Engineer: The target is a MoaD/ThiS family protein from Natrarchaeobius, possibly one domain of it, and the binder is a nanobody.

Target sequence: MTVEIRVFGPFRDVVGRKHVTWPVTRGMTVDDLLTELVERHPAVEHYLYDDDELVHRIAITKNKAHIGQLEGVDTVIEDGDTIRIAPPVSGGGSADYQPTEFGR

Starting nanobody sequence: QVQLQESGGGLVQPGGSLRLSCAASGRIEGRYFMSWFRQAPGKEREFVAVAPGSGGSTFYADSVQGRFTVSRDDAKNTVYLQMNSLKPEDTAVYYCAIDIFDRSGYYSRYWGQGTQVTVSS

In silico complex, binder last:
């Protein structure tokens, strides 16, 4: 079983690619996936967590649904899912990161 | 807004050392990290090291672990990259970056202009 992870902004910079095919097992949750991502790319931790809590307003979607509309980090990942991870950006930011890339 | 200025690049022989500096200026409000990236000719920009703002751990890319040390002087809003045992593979433009999570929880990233490091005999 595999999923596609699409990473944006600082996540892309640390991971080194926009898209990664990721192996998953039955019953694996978003929380498990994030834990594995940090294990493989430790610097990701700084952008995902603040004092062991997920960064406020973090943009994580399973397919086209934000996980806040699902079961949050307990959302189960299924074979063929697309998981998108983006930082909490505003629409008027002056940084190099462009929010419009999130939908790719 | 935030501006970053790198310095300390240059030409060095294999096995040599360089110390890069990056000074941040402007308004920095919220939790922030400073980090180093590099881009060799014809390659994608890659992560090198991160210096967290408080309490967090430093992390290094596998290719530089044990040779590079990142440190921070909060009084000067400056991050340093001490590069030892340099190899030709370390030749790249080195970029400083700052990541800011503002008090409303929004993320921003700013880049420096880069400083060239060339390792050649």
């Amino acid at each position: 079983m595999t999923v596609e992870i699409r990473v944006f902004g600082p996540f892309r910079d640390v991971v080194g690619r926009k898209h990664v095919t990721w192996p998953v097992t039955r019953g694996m949750t978003v929380d498990d996936l994030l834990t594995e991502l940090v294990e493989r790319h430790p610097a990701v931790e700084h952008y995902l967590y603040d004092d062991d809590e997920l960064v406020h307003r973090i943009a994580i979607t399973k397919n086209k649904a934000h996980i806040g509309q699902l079961e949050g980090v307990d959302t189960v990942i299924e074979d063929g899912d697309t998981i998108r991870i983006a930082p909490p950006v505003s629409g008027g930011g002056s940084a190099d990161y462009q929010p419009t890339e999130f939908g790719r | 807004q935030v501006q970053l200025q790198e310095s300390g690049g240059g030409l060095v022989q294999p096995g040599g050392s360089l110390r890069l500096s990056c000074a941040a200026s402007g308004r920095i409000e919220g939790r922030y990290f400073m980090s180093w990236f590099r881009q060799a000719p014809g390659k994608e920009r890659e992560f090198v090291a991160v210096a967290p703002g408080s309490g967090g751990s430093t992390f290094y890319a596998d290719s530089v672990q044990g040779r590079f040390t990142v440190s921070r002087d909060d009084a000067k809003n400056t991050v340093y990259l001490q590069m030892n045992s340099l190899k030709p593979e370390d030749t790249a433009v080195y970029y400083c970056a700052i990541d800011i999570f503002d008090r409303s929880g929004y993320y921003s990233r700013y880049w420096g202009q880069g400083t060239q490091v060339t390792v050649s005999s």

Analyst: Every structure and every effect discussed here is computed, and no laboratory binding measurement stands behind any of it.

Engineer: Take F101L first, in the third binding loop, CDR3. Is F101L predicted to help or hurt?

Analyst: Hurts, and by a large margin in the predictions. In the parent sequence, the binder's F101 packs against Y47, V55 and P88 of the target. With L101 the model no longer settles on a binding arrangement it trusts, so no new contacts can be read. Leucine is also greasy, but it is smaller and has no aromatic ring, which is probably what this spot misses. F101 stays.

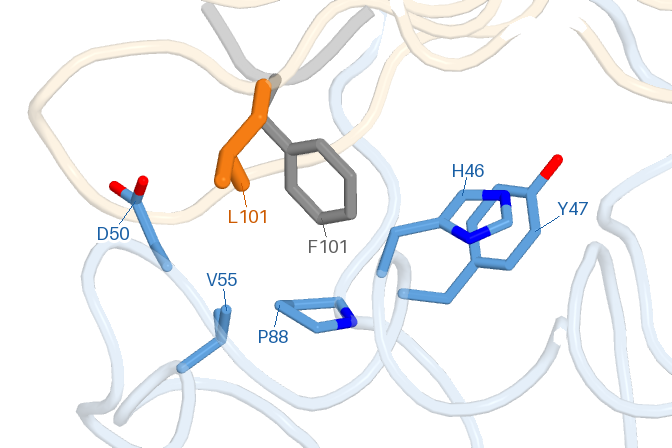
Close-up of F101L, with the old side chain in gray, the new one in orange and target residues H46, Y47, D50, V55 and P88 in blue. Only one of the repeated predictions is pictured each time, with dashes for its possible hydrogen bonds; the description keeps to bonds found in a majority of the models.

Engineer: Next is V50H, in CDR2. I would like to know whether this mutation tends to improve or spoil the predicted binding to the target.

Analyst: It tends to improve it, according to the model. The binder's V50 packs on the target's H46. H50 instead packs on the target's Y47 and forms a hydrogen bond with it. Valine's side chain cannot hydrogen-bond and histidine's can, so the added polar contact is a likely reason for the predicted gain. V50H is carried forward into the parent sequence.

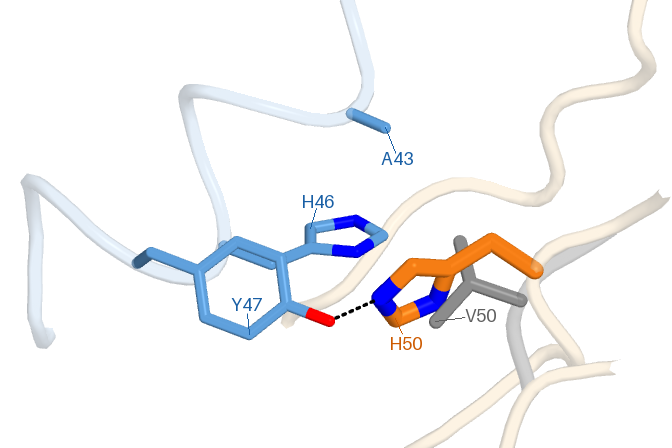
Close-up of V50H with target residues A43, H46 and Y47.

Engineer: With H50 in place, is the binder predicted to bind better or worse after Y106F, in CDR3?

Analyst: Neither; it is expected to be similar. Y106 packs on R57, V89 and S90 of the target, and F106 packs on the same three. The two side chains differ only by a hydroxyl group, and in this candidate that group has no contact of its own to lose. The aromatic ring seems to do the work here. With no gain to keep, the parent sequence retains Y106.

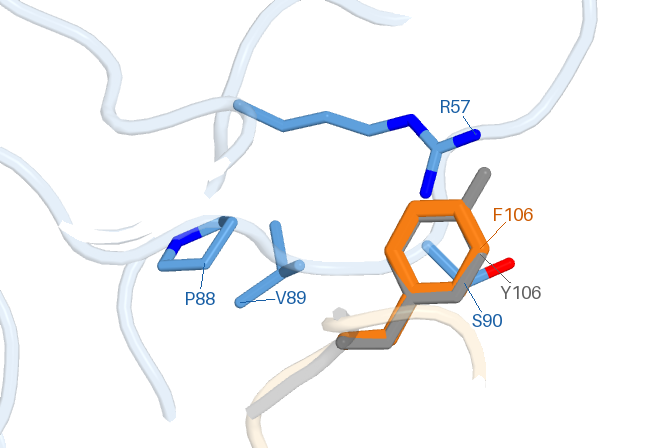
Close-up of Y106F with target residues R57, P88, V89 and S90.

Engineer: The neighboring position has a tyrosine too. Is Y107F predicted to help or hurt?

Analyst: Helps, by the prediction. Y107 packs on the target's P10, Y47, P87 and P88, and its backbone hydrogen-bonds to the backbone of P88. F107 keeps all of that and also touches V89. Elsewhere, the binder's H50 gains packing on V14 and S57 gains packing on P42, while F59 loses A43. Losing a polar hydroxyl plausibly suits surroundings this rich in proline. Y107F joins the parent sequence.

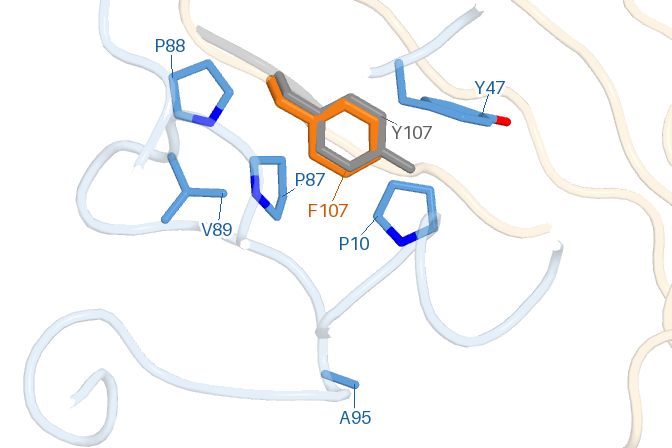
Close-up of Y107F with target residues P10, Y47, P87, P88, V89 and A95.

Engineer: Now F33P, in CDR1. Does this substitution tend to improve or spoil the predicted binding?

Analyst: It tends to spoil it, and the predicted loss is large. F33 packs on H46 and Y47 of the target. Once it becomes P33, the model offers no arrangement worth trusting. Proline is smaller and has no aromatic ring to lay against those two target residues, which may be why it fails. The parent sequence keeps F33.

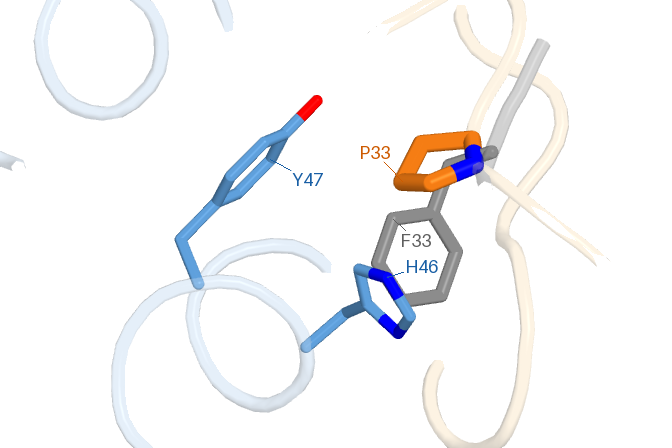
Close-up of F33P with target residues H46 and Y47.

Engineer: A candidate with four mutations: F33R, H50V, P52S and F101L. Is the binder expected to bind better or worse with all of them?

Analyst: Much worse, the model suggests. Before the change, F33 packs on the target's H46 and Y47, H50 packs on V14 and Y47 and hydrogen-bonds to H46 and Y47, P52 packs on H46, and F101 packs on Y47, V55 and P88. No reliable arrangement remains afterwards. F101L was already costly alone in the starting sequence, but the blame can't be divided among the four here. None is kept.

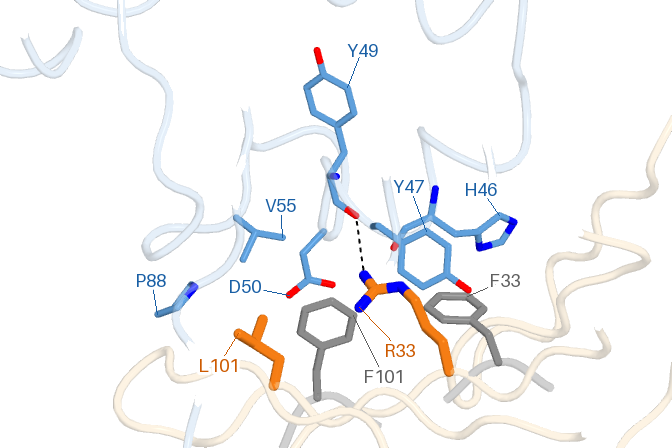
Close-up of F33R and F101L with target residues H46, Y47, Y49, D50, V55 and P88.

Engineer: Another set of four: F33K, G56A, S57N and F59W. Is this combination predicted to help or hurt?

Analyst: Hurts, with a large predicted drop. In the parent sequence, F33 packs on H46 and Y47 of the target, G56 makes only slight contact with H46, S57 packs on P42 and hydrogen-bonds to H46 through its own backbone, and F59 packs on V14. The changed binder has no dependable predicted placement. F33K swaps an aromatic ring for a charged chain, a plausible problem, but nothing here separates it from the other three. The parent sequence is unchanged.

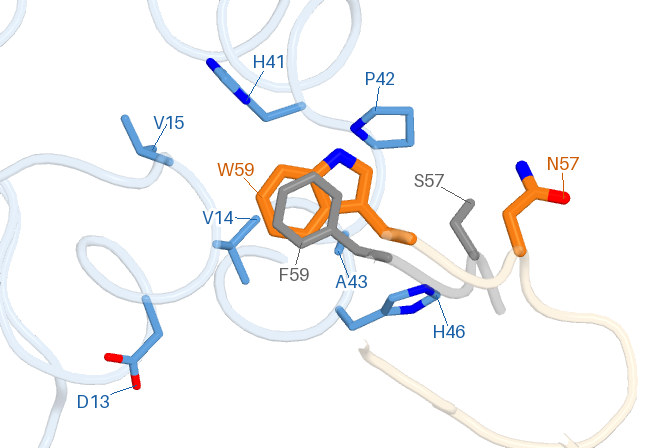
Close-up of F59W and S57N with target residues D13, V14, V15, H41, P42, A43 and H46.

Engineer: P52S comes alone this time, in CDR2. I'd like to know whether it tends to improve or spoil the predicted binding.

Analyst: It tends to spoil it, on the computed ranking, though the complex still forms in the model. Both P52 and S52 pack on the target's H46. The visible losses are nearby: H50 no longer hydrogen-bonds to H46, and S57 loses its packing on P42 and its backbone hydrogen bond to H46. Serine is smaller and more polar than proline, so it may support this patch less well. P52 stays.

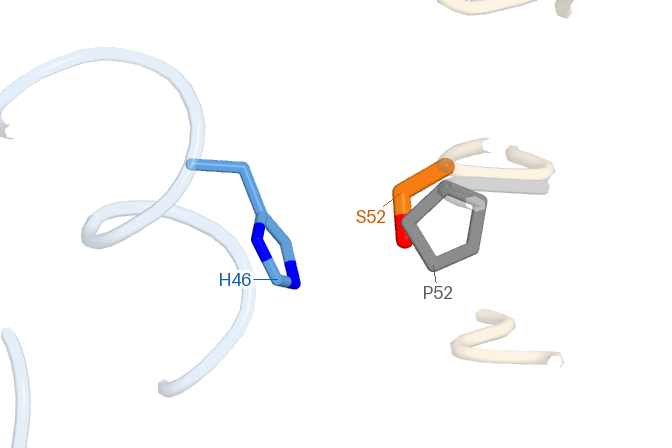
Close-up of P52S with target residue H46.

Engineer: Is the binder predicted to bind better or worse after R31T, F33R, H50V and Y106S together?

Analyst: Worse, and by a lot in the model. The binder's R31 forms a salt bridge with the target's D50, packs on it, and uses its side chain to hydrogen-bond to the backbone of H46. F33 packs on H46 and Y47, H50 contacts V14, H46 and Y47, and Y106 packs on R57, V89 and S90. The model gives no trustworthy arrangement for the replacement set. Threonine has no charge with which to keep the salt bridge, but the share each mutation has in the loss is unknown. All four are dropped.

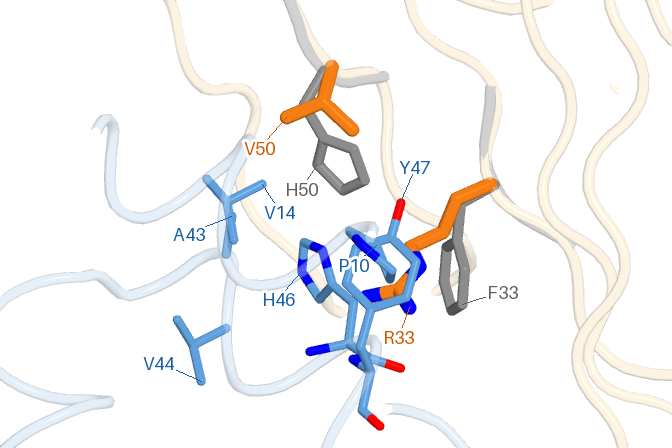
Close-up of F33R and H50V, laid onto the earlier design's pose, with target residues P10, V14, A43, V44, H46 and Y47.

Engineer: D99N is a small change in CDR3. Is it predicted to help or hurt?

Analyst: Hurts, and the predicted effect is large. D99 packs on the target's Y47 and hydrogen-bonds to it; N99 keeps the packing but loses the hydrogen bond. The binder also shifts on the target: F33 loses Y47, H50 loses V14 and S57 loses P42. Asparagine is close to aspartate in size but carries no negative charge, so the charge probably matters here. D99 remains in the parent sequence.

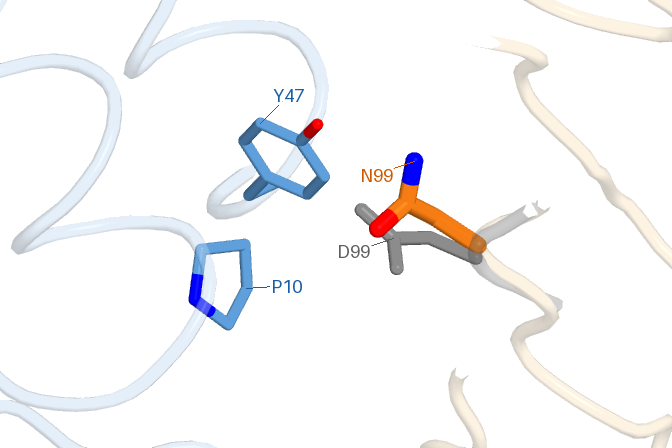
Close-up of D99N with target residues P10 and Y47.

Engineer: Back to position 107, now with F107P. Does it tend to improve or spoil the predicted binding?

Analyst: It tends to spoil it, severely in the model. F107 packs on P10, Y47, P87, P88 and V89 of the target, and its backbone pairs with that of P88. With P107 there is no predicted arrangement to rely on. Proline lacks the large aromatic ring, and its backbone has no NH to offer a hydrogen bond; either could contribute. F107 is retained.

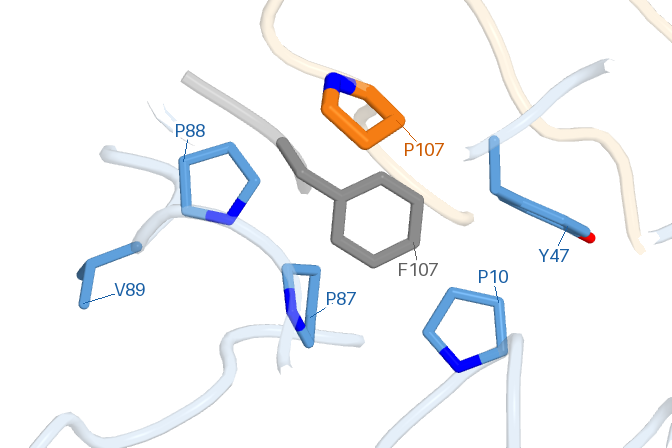
Close-up of F107P with target residues P10, Y47, P87, P88 and V89.

Engineer: Four mutations again: Y32D, S35L, P52F and F101Y. Is the binder expected to bind better or worse?

Analyst: Better, by the prediction. Y101 keeps the packing of F101 on the target's Y47, V55 and P88, and its side chain adds a hydrogen bond to the backbone of Y47. F52 packs on H46, as P52 did. L35 lightly touches D13 and Y47, where S35 touched only Y47, and position 32 has no steady target contact either way. F59 regains A43, while H50 loses its packing on V14 and its hydrogen bonds to H46 and Y47. The added bond at 101 may help, but the predicted gain belongs to the set. All four enter the parent sequence.

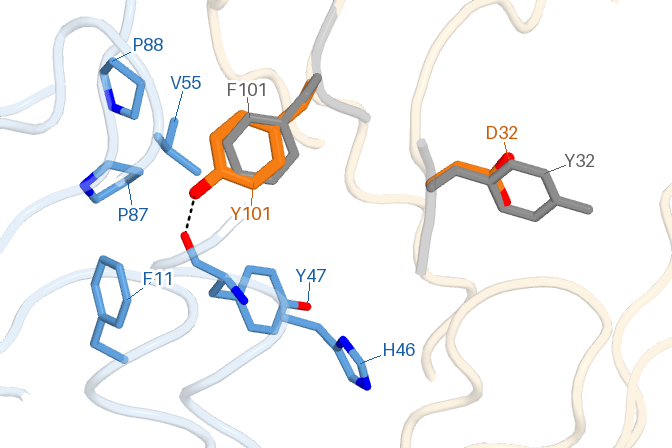
Close-up of F101Y and Y32D with target residues F11, H46, Y47, V55, P87 and P88.

Engineer: From that new parent sequence, are R31K, F33I, S57I and Y101I together predicted to help or hurt?

Analyst: Hurts, with a large predicted penalty. R31 holds the target's D50 and the backbone of H46, F33 packs on H46 and Y47, S57 barely reaches H46, and Y101 contacts Y47, V55 and P88. The model has no firm arrangement for the new binder. Two aromatic rings are lost at once, at 33 and 101, which is a reasonable suspicion but not a proven cause. R31K keeps the positive charge, so this candidate cannot say whether lysine would serve alone. Nothing is carried forward.

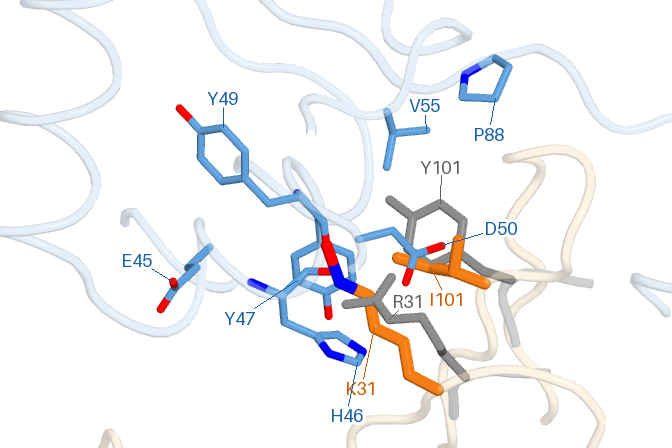
Close-up of Y101I and R31K with target residues E45, H46, Y47, Y49, D50, V55 and P88.

Engineer: And F107M? Does that substitution tend to improve or spoil the predicted binding?

Analyst: It tends to spoil it, by the model's estimate. Yet the contacts are the same before and after: packing on the target's P10, Y47, P87 and P88, plus the backbone pairing with P88. They don't explain the loss. Methionine is greasy but not aromatic, so the missing ring is a possible reason. F107 stays.

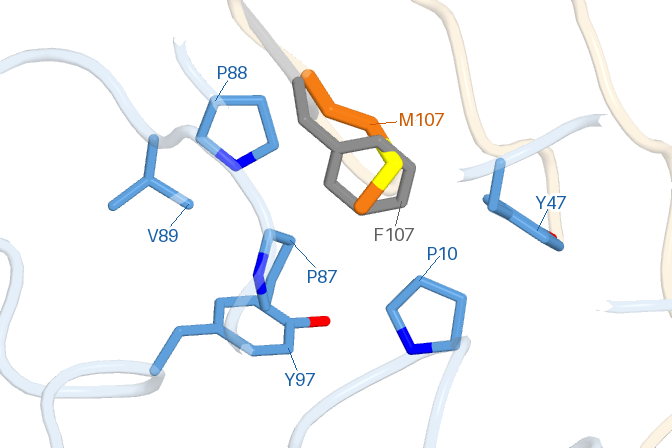
Close-up of F107M with target residues P10, Y47, P87, P88, V89 and Y97.

Engineer: Is the binder predicted to bind better or worse after F107Y, which restores the original tyrosine?

Analyst: Worse, the prediction says. Y107 still packs on P10, P87 and P88 of the target and keeps the backbone pairing with P88, but it loses contact with Y47. This agrees with the predicted gain seen when the tyrosine was first replaced. The added polar hydroxyl probably fits poorly in a largely greasy setting. The parent sequence keeps F107.

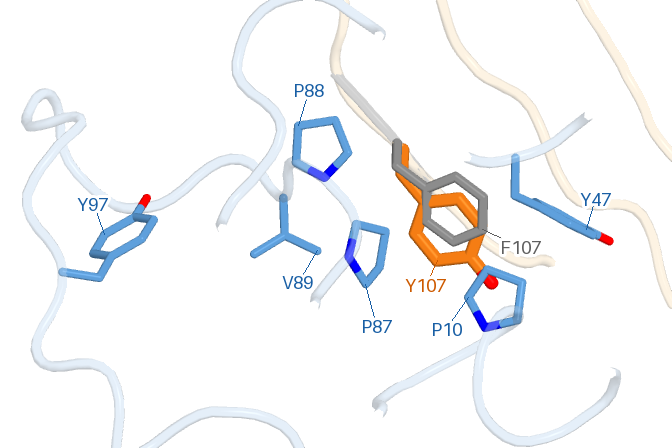
Close-up of F107Y with target residues P10, Y47, P87, P88, V89 and Y97.

Engineer: Next, R31L, F52N, Y106F and F107N as one candidate. Is the combination predicted to help or hurt?

Analyst: Hurts, and heavily, in the computed ranking. R31 bonds to the target's D50 and H46, F52 packs on H46, Y106 packs on R57, V89 and S90 and now also hydrogen-bonds to R57, and F107 packs on P10, Y47, P87 and P88. No credible arrangement survives the four changes. R31L removes a charge that faces D50, and F107N puts a polar group among prolines; either could matter, but they aren't tested apart. Y106F was neutral alone, though in an earlier parent sequence where Y106 lacked the bond to R57. None is adopted.

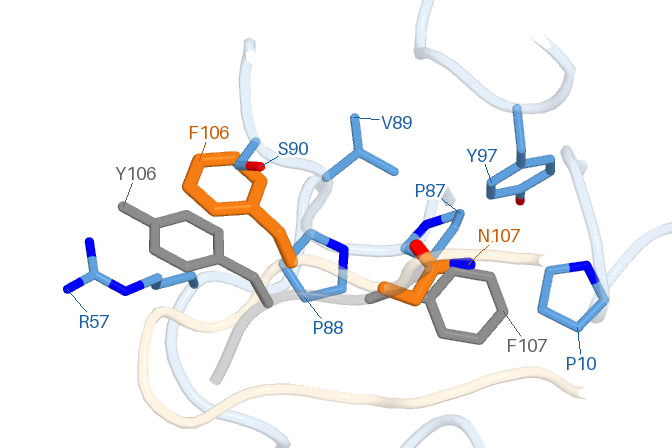
Close-up of F107N and Y106F, laid onto the earlier design's pose, with target residues P10, R57, P87, P88, V89, S90 and Y97.

Engineer: What about R31M, F33R, F52S and Y101L? Do they tend to improve or spoil the predicted binding?

Analyst: They tend to spoil it, with a large predicted loss. The parent sequence has R31 on the target's D50 and H46, F33 on H46 and Y47, F52 on H46, and Y101 on Y47, V55 and P88. The model cannot place the altered binder with any assurance. Three aromatic side chains and one charge facing D50 disappear together, so a loss is unsurprising, but its source can't be pinned down. The parent sequence stands.

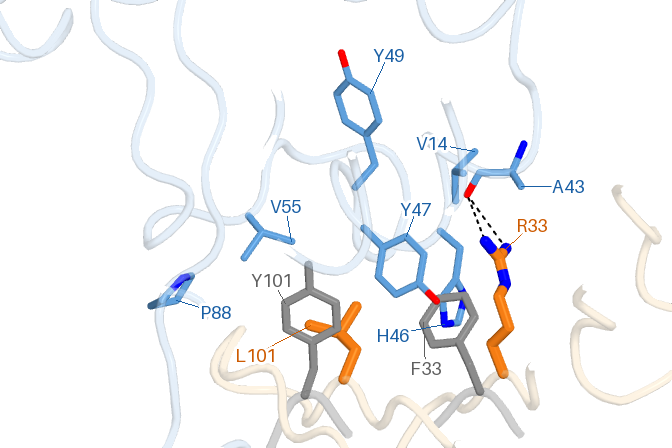
Close-up of Y101L and F33R with target residues V14, A43, H46, Y47, Y49, V55 and P88.

Engineer: L35G tests one member of the earlier successful group. Is the binder expected to bind better or worse?

Analyst: Worse, in the model's view. L35 only grazes D13 and Y47 of the target, and G35 has no steady contact with it. H50 recovers a hydrogen bond to Y47, but that evidently does not make up for the change. Glycine has no side chain to fill leucine's space, a likely reason for the loss. L35 is kept.

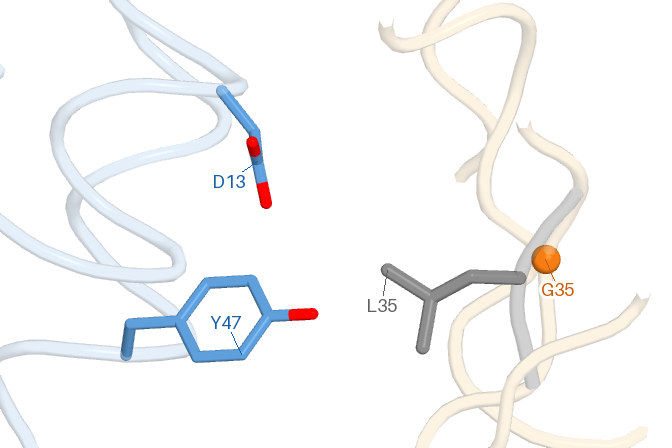
Close-up of L35G with target residues D13 and Y47.

Engineer: F52S tests another member of that group. Is it predicted to help or hurt?

Analyst: Hurts, by a large predicted margin. F52 packs on the target's H46, and S52 has no steady contact with the target. The binder shifts: F59 trades V14 for P42, and Y101 loses its packing on Y47 and its hydrogen bond to that residue's backbone. Y106 gains P88 and F107 gains V55, without rescuing the ranking. Serine is small and polar, a poor replacement for a large aromatic ring, which probably explains much of this. F52 stays.

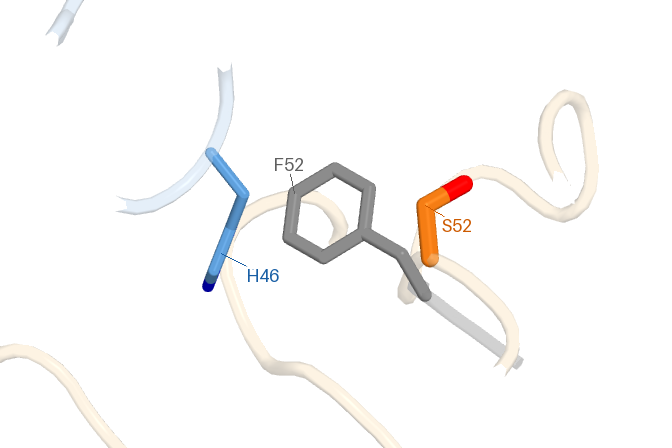
Close-up of F52S with target residue H46.

Engineer: So which sequence comes out best overall?

Analyst: The parent sequence as it now stands, with Y32D, S35L, V50H, P52F, F101Y and Y107F. It is predicted to be far better than the starting nanobody, and the model is confident of its interface.

Best nanobody sequence: QVQLQESGGGLVQPGGSLRLSCAASGRIEGRDFMLWFRQAPGKEREFVAHAFGSGGSTFYADSVQGRFTVSRDDAKNTVYLQMNSLKPEDTAVYYCAIDIYDRSGYFSRYWGQGTQVTVSS

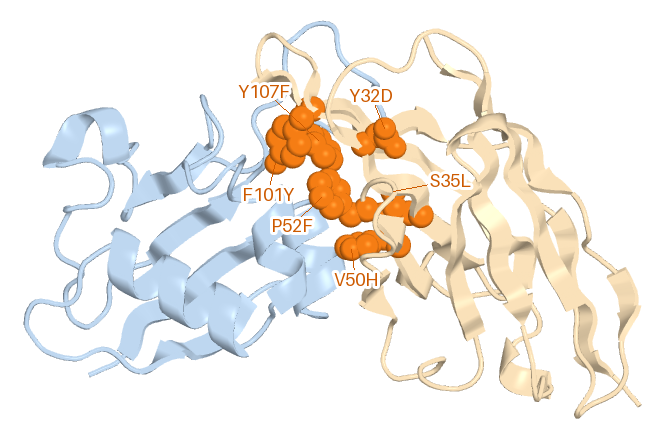
The whole final complex, with the target in pale blue, the binder in pale orange and the side chains that differ from the start as orange spheres.

Engineer: What does this target want from a binder?

Analyst: The predictions favor aromatic side chains over its Y47, H46 and proline-rich surface. At binder position 107, phenylalanine is the best choice tried: tyrosine and methionine are worse, proline is far worse, and asparagine fails within a group. At 101, keep phenylalanine or tyrosine. Leucine fails alone, and both leucine and isoleucine appear in failing groups. At 33, keep phenylalanine; proline fails alone, while arginine, lysine and isoleucine are tested only in company.

At 52, phenylalanine is favored against H46, though it arrived within a group, and serine is worse than either proline or phenylalanine. At 106, an aromatic ring looks sufficient, since phenylalanine matches tyrosine in the one separate test. At 35, leucine is preferred to glycine. At 50, histidine beats valine in the starting sequence, but its contacts thin out later, so its value in the final design is less certain.

Charge matters as well. D99 should stay aspartate, because even asparagine is predicted to be far worse beside Y47. R31 faces the target's acidic D50, so a positive charge makes sense there, though its replacements were never tested alone. R109 forms a salt bridge with the target's D13 and is best left in place, though it is untested. The main things to avoid, on these predictions, are small or polar replacements at 52 and 107, and loss of the ring at 33 or 101.